# Fitting a minibinder to a CYTH domain protein

A phenylalanine stands on one helix of the target, with an arginine one turn away on one side and a pair of aspartates on the other. The target is a CYTH domain-containing protein from Actinomycetes, possibly just one domain of it, and the binder is an 85-residue helical miniprotein.

Target sequence: MVSKCEVLLRDWLVDEGGARVDIDYQAIHRAGRVKVWLMRGEERKSVHLPREVSFAMDDIRDTQVDPHRGAWLYSHFWMEAAEGVLHQDADWMREPVISASPIVGADAVVELEYYPRDPEWIPEWMAAKIAEYHEEEARESQKADTEAAQAEGNGADEPSSGRGGRSAIE

Starting binder: NRRRRRLRFRLLRYLFLRFLEDHGREDEDFEYQFQRFVRAFREFLEEALPETENPDERETIEEQIEILESDEDTVYDFLRRIFVR

Backbone model:
């Protein structure tokens, strides 16, 4: 995976006539965001990678899953054309920015289902998102129970003695 | 296991709606993000298939996987029908 991405990125960098490329890659479960900066001469320009290169980079994350830390959530990748080697600094603890909206509790829960972590590798922001998810689930469960109890109370007086001519769902 | 699939499906709906909000068809990132979502949904369907015993449901999942191999406009319309409500 790394070698495939390295070759594709190297070929692309040469084709673009660039001296260096920097890539900020943020990911959680199956969502991702890639920001790319190309240095050409003295100009630093925001660009997009070809899809094939981006997909090869996506695959790197799955090859780097650690049984204790899970998957990294952020990586800075870079390559200098003169060297042609893919470099990486990975971060397992940073809250990723995937879109204008912040990630939600479900994102964190599903991430840990895909890539389990030991407790020491669960950062405070991630624990907070997970707690939000469980609080929301508890509220929704309580609301459903209250609605069921109200419907039951409206339609049934006693559980065992009901001779309901009622057709309502109660 | 079934609970996990429901959670993952809700998350996929959330991701698709966010994708639509963030990326119009003319956005330079549209194609990458669209295909990234298609890969995620295909993975979900492929993981659900062996756990599905009902033959009619299995056939539906298989048909959905096949639709994802269609042209982009067909796949896009299909995903909107599934996830936009």

Every structure and binding outcome here comes from computation, not from measurement. Each design makes one change to the template, the best binder so far, and is compared with it.

## Helix 1 beside the target's S99 loop

Is R18F predicted to strengthen the binder's hold on the target? No, predicted binding gets weaker. R18, on the binder's first helix, rests against target S99, and the phenylalanine does too. Elsewhere, binder Y14 leaves target V104, while binder Q33 and R36 lose hydrogen bonds to the backbone of target G32 and A31, respectively. A serine-bearing loop may suit a flexible, polar neighbour better than an aromatic ring, though that does not readily explain the distant losses. The template keeps R18.

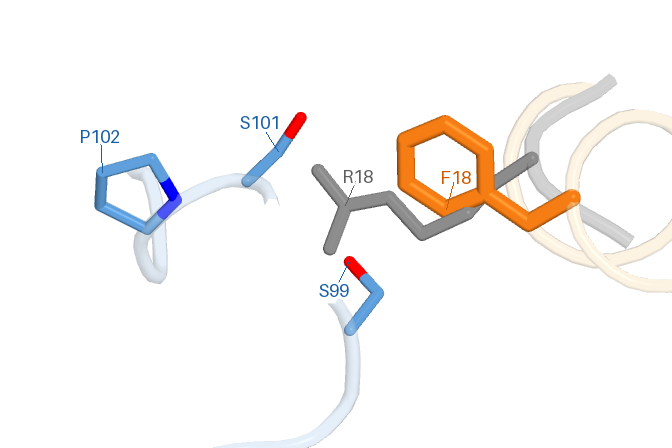
R18F beside target S99, S101 and P102, with the old side chain in gray, the new one in orange and target residues in blue. Each close-up shows one of several predicted models, with close polar atoms joined by dashes; the text counts only contacts that most of the models share.

## Helix 2 and the surface around target F55

Does predicted binding go up, go down or stay flat after Q35Y? Down, and steeply. Q35, on the binder's second helix, lies against target F55. Pairing that ring with a tyrosine sounds plausible, but the variant has no reliable bound arrangement. Bulk may be a problem, although there are no new contacts to confirm it.

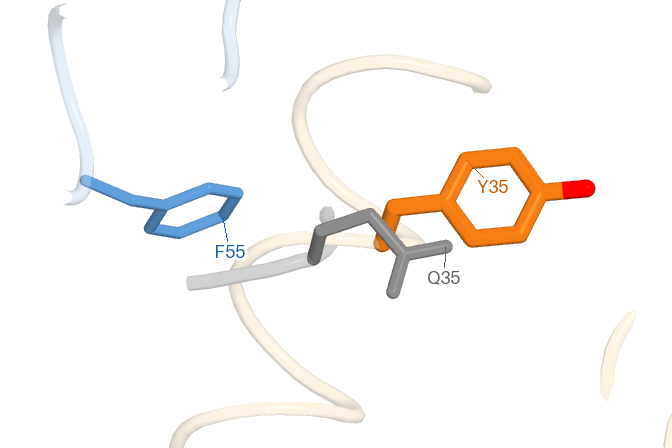
Q35Y laid onto the template's pose, next to target F55.

Would the R36M design be expected to bind better or worse than the template? Far worse. Binder R36, also on helix 2, forms a salt bridge with target D58 and hydrogen bonds to Y25 and the backbone of R30 and A31. Methionine merely leans on F55 and D58. It is long and flexible like arginine, but has neither the charge nor the hydrogen-bond donors, which probably accounts for the drop.

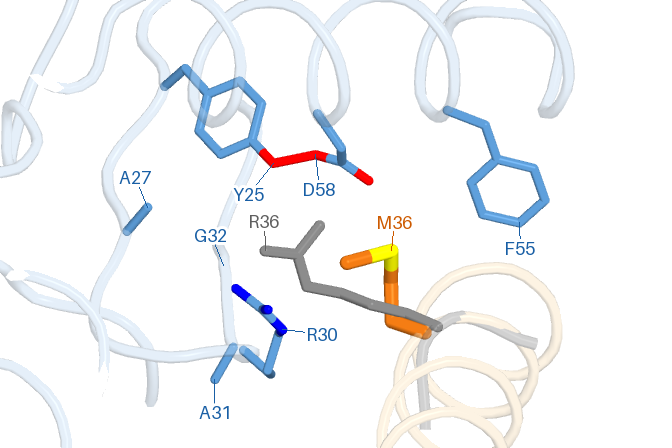
R36M among target Y25, A27, R30, A31, G32, F55 and D58.

After R36E, is the binder predicted to attach better than before? No, much less well, and no trustworthy complex emerges. Glutamate is polar, but it would bring negative charge toward target D58 and cannot donate hydrogen bonds to backbone carbonyls. Polarity alone seems insufficient to replace arginine here.

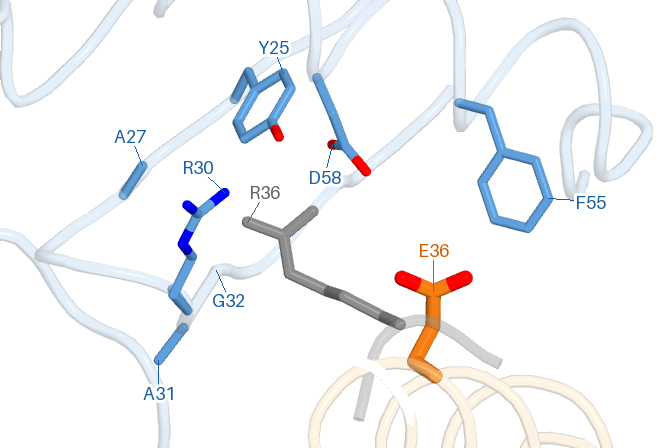
R36E with target Y25, A27, R30, A31, G32, F55 and D58.

Could D29S boost the predicted affinity? No, it likely reduces it sharply. Binder D29, at the start of helix 2, hydrogen bonds to target H48. With serine, the binder's placement becomes uncertain. A small, neutral hydroxyl may be a poor substitute for the carboxylate that meets the histidine.

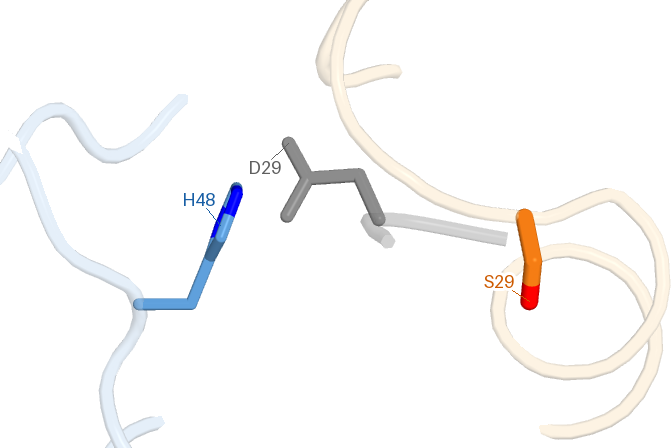
D29S superimposed on the template's pose, beside target H48.

Does Y32N make the binder bind better in the model? No, it is modelled to bind worse. Binder Y32, on helix 2, nestles among target V34, S54, F55 and D58, and hydrogen bonds to D58. Asparagine gives this up for a hydrogen bond to the backbone of target L49.

Binder R39 gains a salt bridge with D58, but Q35 leaves F55 and R36 loses its bonds to the R30 and A31 backbone. The tyrosine thus appears both to fill space and to steady its neighbours.

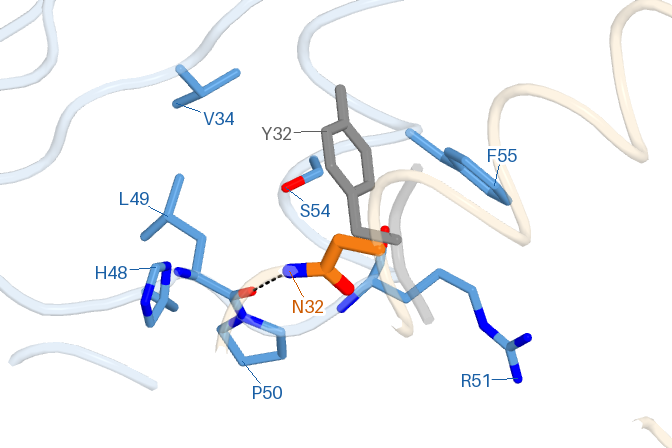
Y32N near target V34, H48, L49, P50, R51, S54 and F55.

Is D29T expected to tighten the binder's grip? No, predicted binding becomes far weaker, again without a dependable pose. Threonine, like serine, offers a neutral hydroxyl in place of aspartate. Together, the two designs suggest that the carboxylate matters, whether for its bond to target H48 or for stabilizing the start of the helix.

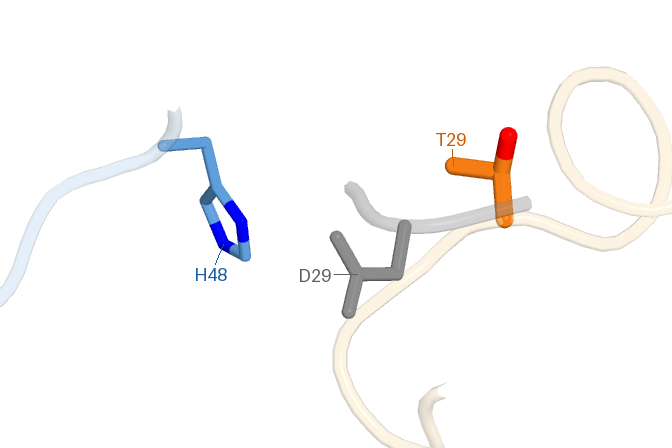
D29T placed on the template's pose, beside target H48.

Which way does predicted binding move after Q35L? A long way down. Leucine touches target R51 instead of F55, and the binder shifts. Binder Y32 loses its packing against D58. A hydrogen bond to the G32 backbone passes from binder Q33 to R36, which loses its bond to R30. Leucine is smaller than tyrosine, so ring bulk cannot be the whole story at position 35.

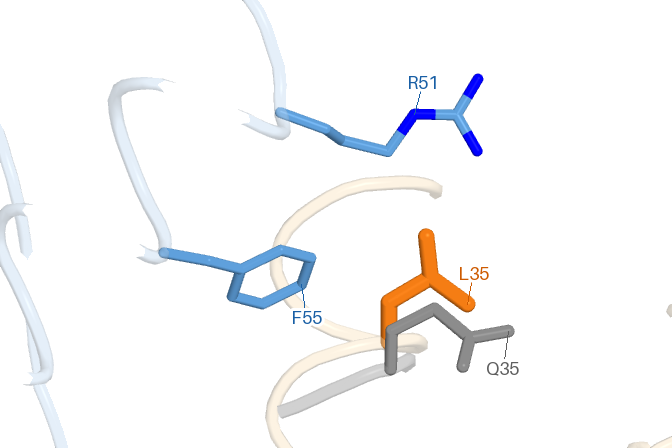
Q35L with target R51 and F55.

Would the Q35E variant be predicted to bind better or worse than the template? Much worse, with no convincing placement on the target. Glutamate nearly matches glutamine in shape, but adds a charge beside target F55, on a helix that also carries D58 and D59. With aromatic, aliphatic and acidic replacements all faring poorly, a slender neutral amide seems to suit this spot, though the contacts do not establish why.

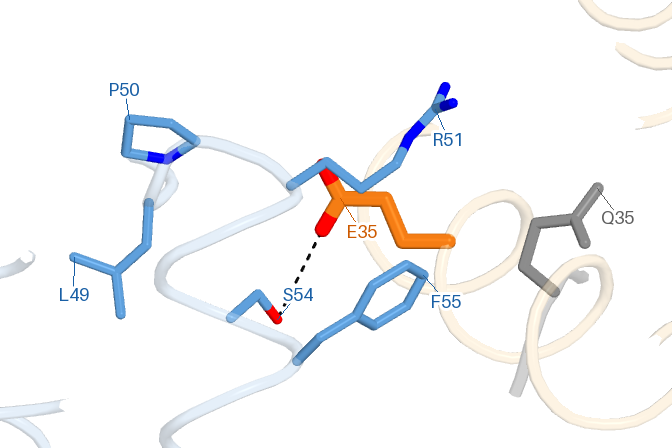
Q35E near target L49, P50, R51, S54 and F55.

With Y32M, does the modelled binder attach more firmly? No, far less firmly, and its position is unresolved. Methionine is hydrophobic, but lacks the flat ring that lies among target V34, S54 and F55 and the hydroxyl that reaches D58. Asparagine lacks both too, so either feature could matter. The template is still the starting binder.

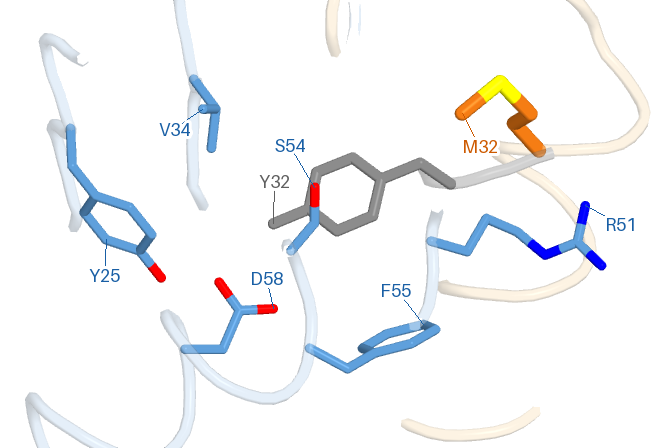
Y32M overlaid on the template's pose, among target Y25, V34, R51, S54, F55 and D58.

## The target's D107–E113 helix and the wider interface

Could L7R raise the expected affinity? Yes, it likely does. Binder L7, on helix 1, sits against target V109, V110 and Y133. Arginine preserves that packing and adds a salt bridge with E113 and a hydrogen bond to Y133, while binder R4 loses touch with E113.

The likely explanation is that arginine's hydrocarbon stem does the leucine's job while its charged tip reaches the polar rim of the patch. The L7R design becomes the template.

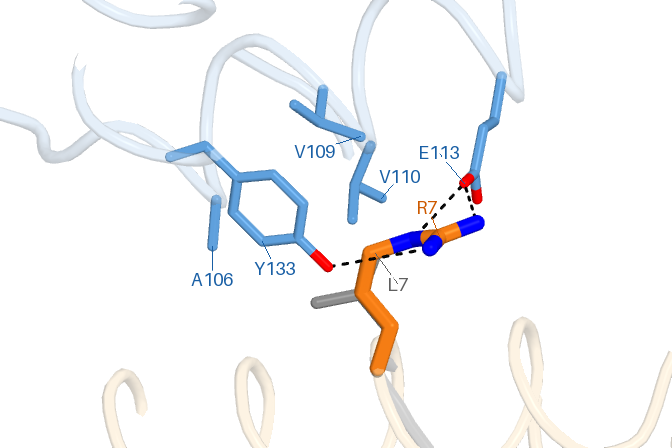
L7R among target A106, V109, V110, E113 and Y133.

Does E31Q improve predicted binding? No, it is predicted to bind worse. Binder E31, on helix 2, lies against target R51, whereas glutamine makes no lasting contact with the target. Binder R7 and R36 gain packing against E113 and A31, respectively, but D29 loses packing against H48, as does Y32 against D58. Since the shape hardly changes, the negative charge is probably what holds this side chain near R51. The template keeps E31.

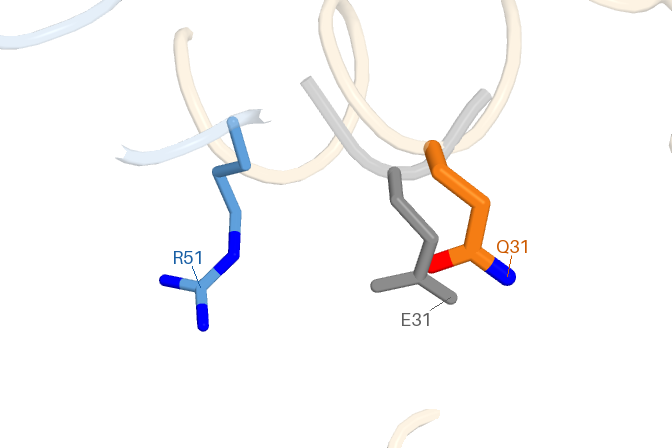
E31Q beside target R51.

Is R36F modelled to make a stronger complex? No, a far weaker one. Phenylalanine touches target V34 but abandons arginine's links to Y25, D58 and the R30–G32 stretch. Binder E28, E31 and Y32 also lose packing against H48, R51 and F55, respectively.

New polar contacts appear, from binder D22 to the target A100 backbone, D29 to K35 and Y32 to S54, but apparently cannot compensate. Like methionine and glutamate, phenylalanine lacks the positive, hydrogen-bond-donating tip that this site seems to need.

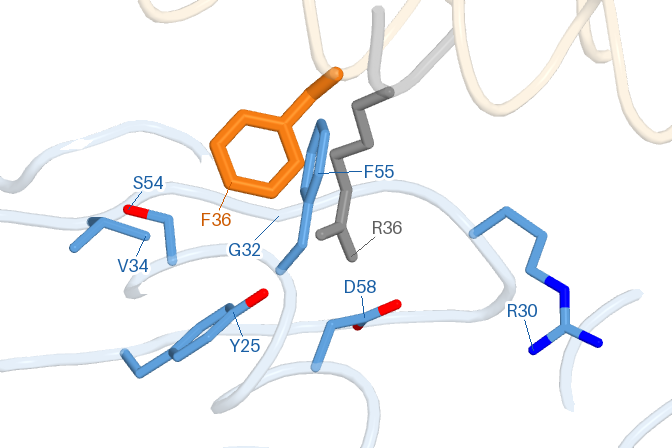
R36F among target Y25, R30, G32, V34, S54, F55 and D58.

Is expected binding higher, lower or unchanged after I82D? Lower. Binder I82, on helix 4, rests on G165 and R166 in the target's tail. Aspartate finds no stable partner, despite that arginine, and the binder moves.

Binder L11 picks up target Y133, and Y14 and L15 pick up A106, but R7 comes away from V109, V110 and Y133. Isoleucine may help position the binder or support its fold, and the contacts cannot distinguish the two. The template keeps I82.

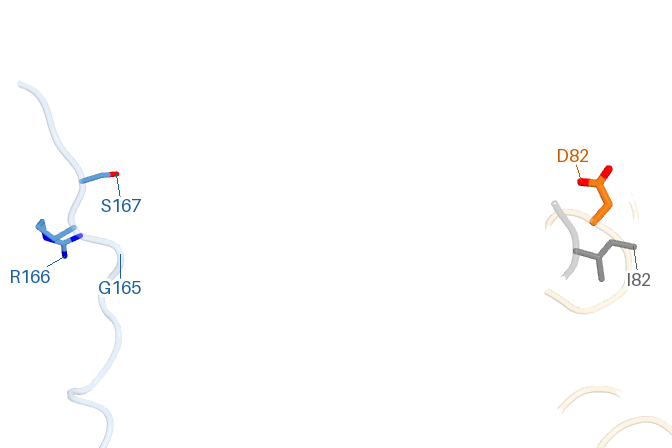
I82D near target G165, R166 and S167.

Should the L15K design bind better or worse than the template? Better, according to the prediction. Binder L15, on helix 1, touches target H29, while lysine instead forms a salt bridge with D107. Binder R18 gives up its own bridge to D107 and hydrogen bonds to S101, and R36 gains packing against A31. Lysine plausibly satisfies the aspartate and frees R18 for another partner. This change is carried forward.

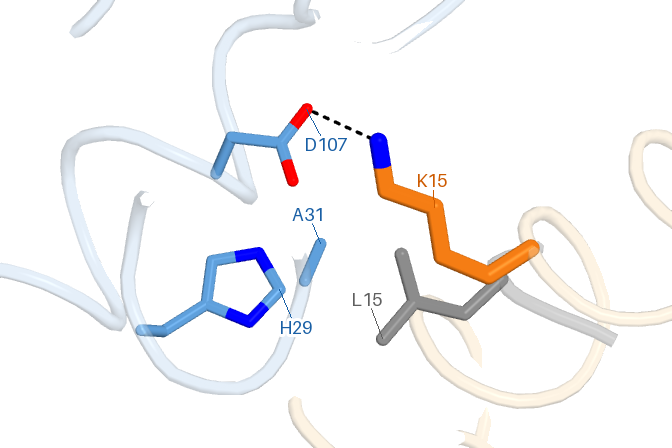
L15K with target H29, A31 and D107.

## What this target wants

The best design combines L7R and L15K. It is predicted to bind better than the starting binder, with a confidently modelled interface.

Final binder: NRRRRRRRFRLLRYKFLRFLEDHGREDEDFEYQFQRFVRAFREFLEEALPETENPDERETIEEQIEILESDEDTVYDFLRRIFVR

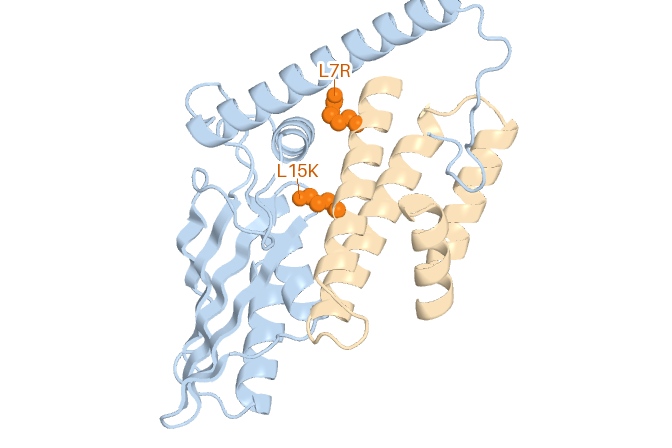
The whole final complex, with the target in pale blue, the binder in pale orange and side chains that differ from the start as orange spheres.

On binder helix 2, the predictions favor keeping the original chemistry: arginine at 36 for target D58, Y25 and the nearby backbone, tyrosine at 32 against V34, S54 and F55, and glutamine at 35 beside F55. They also favor acids at 29 and 31, facing H48 and R51.

On helix 1, they favor long, positive side chains that reach the target's acids: arginine at 7, which meets E113 while still covering V109, V110 and Y133, and lysine at 15 for D107. Arginine is preferred to phenylalanine at 18, and isoleucine to aspartate at 82 on helix 4.

The predictions argue against neutralizing the charges at 29, 31 or 36, reversing the charge at 36, removing the ring at 32, or making 35 hydrophobic or acidic. They favor new polar contacts that leave the helix 2 network intact.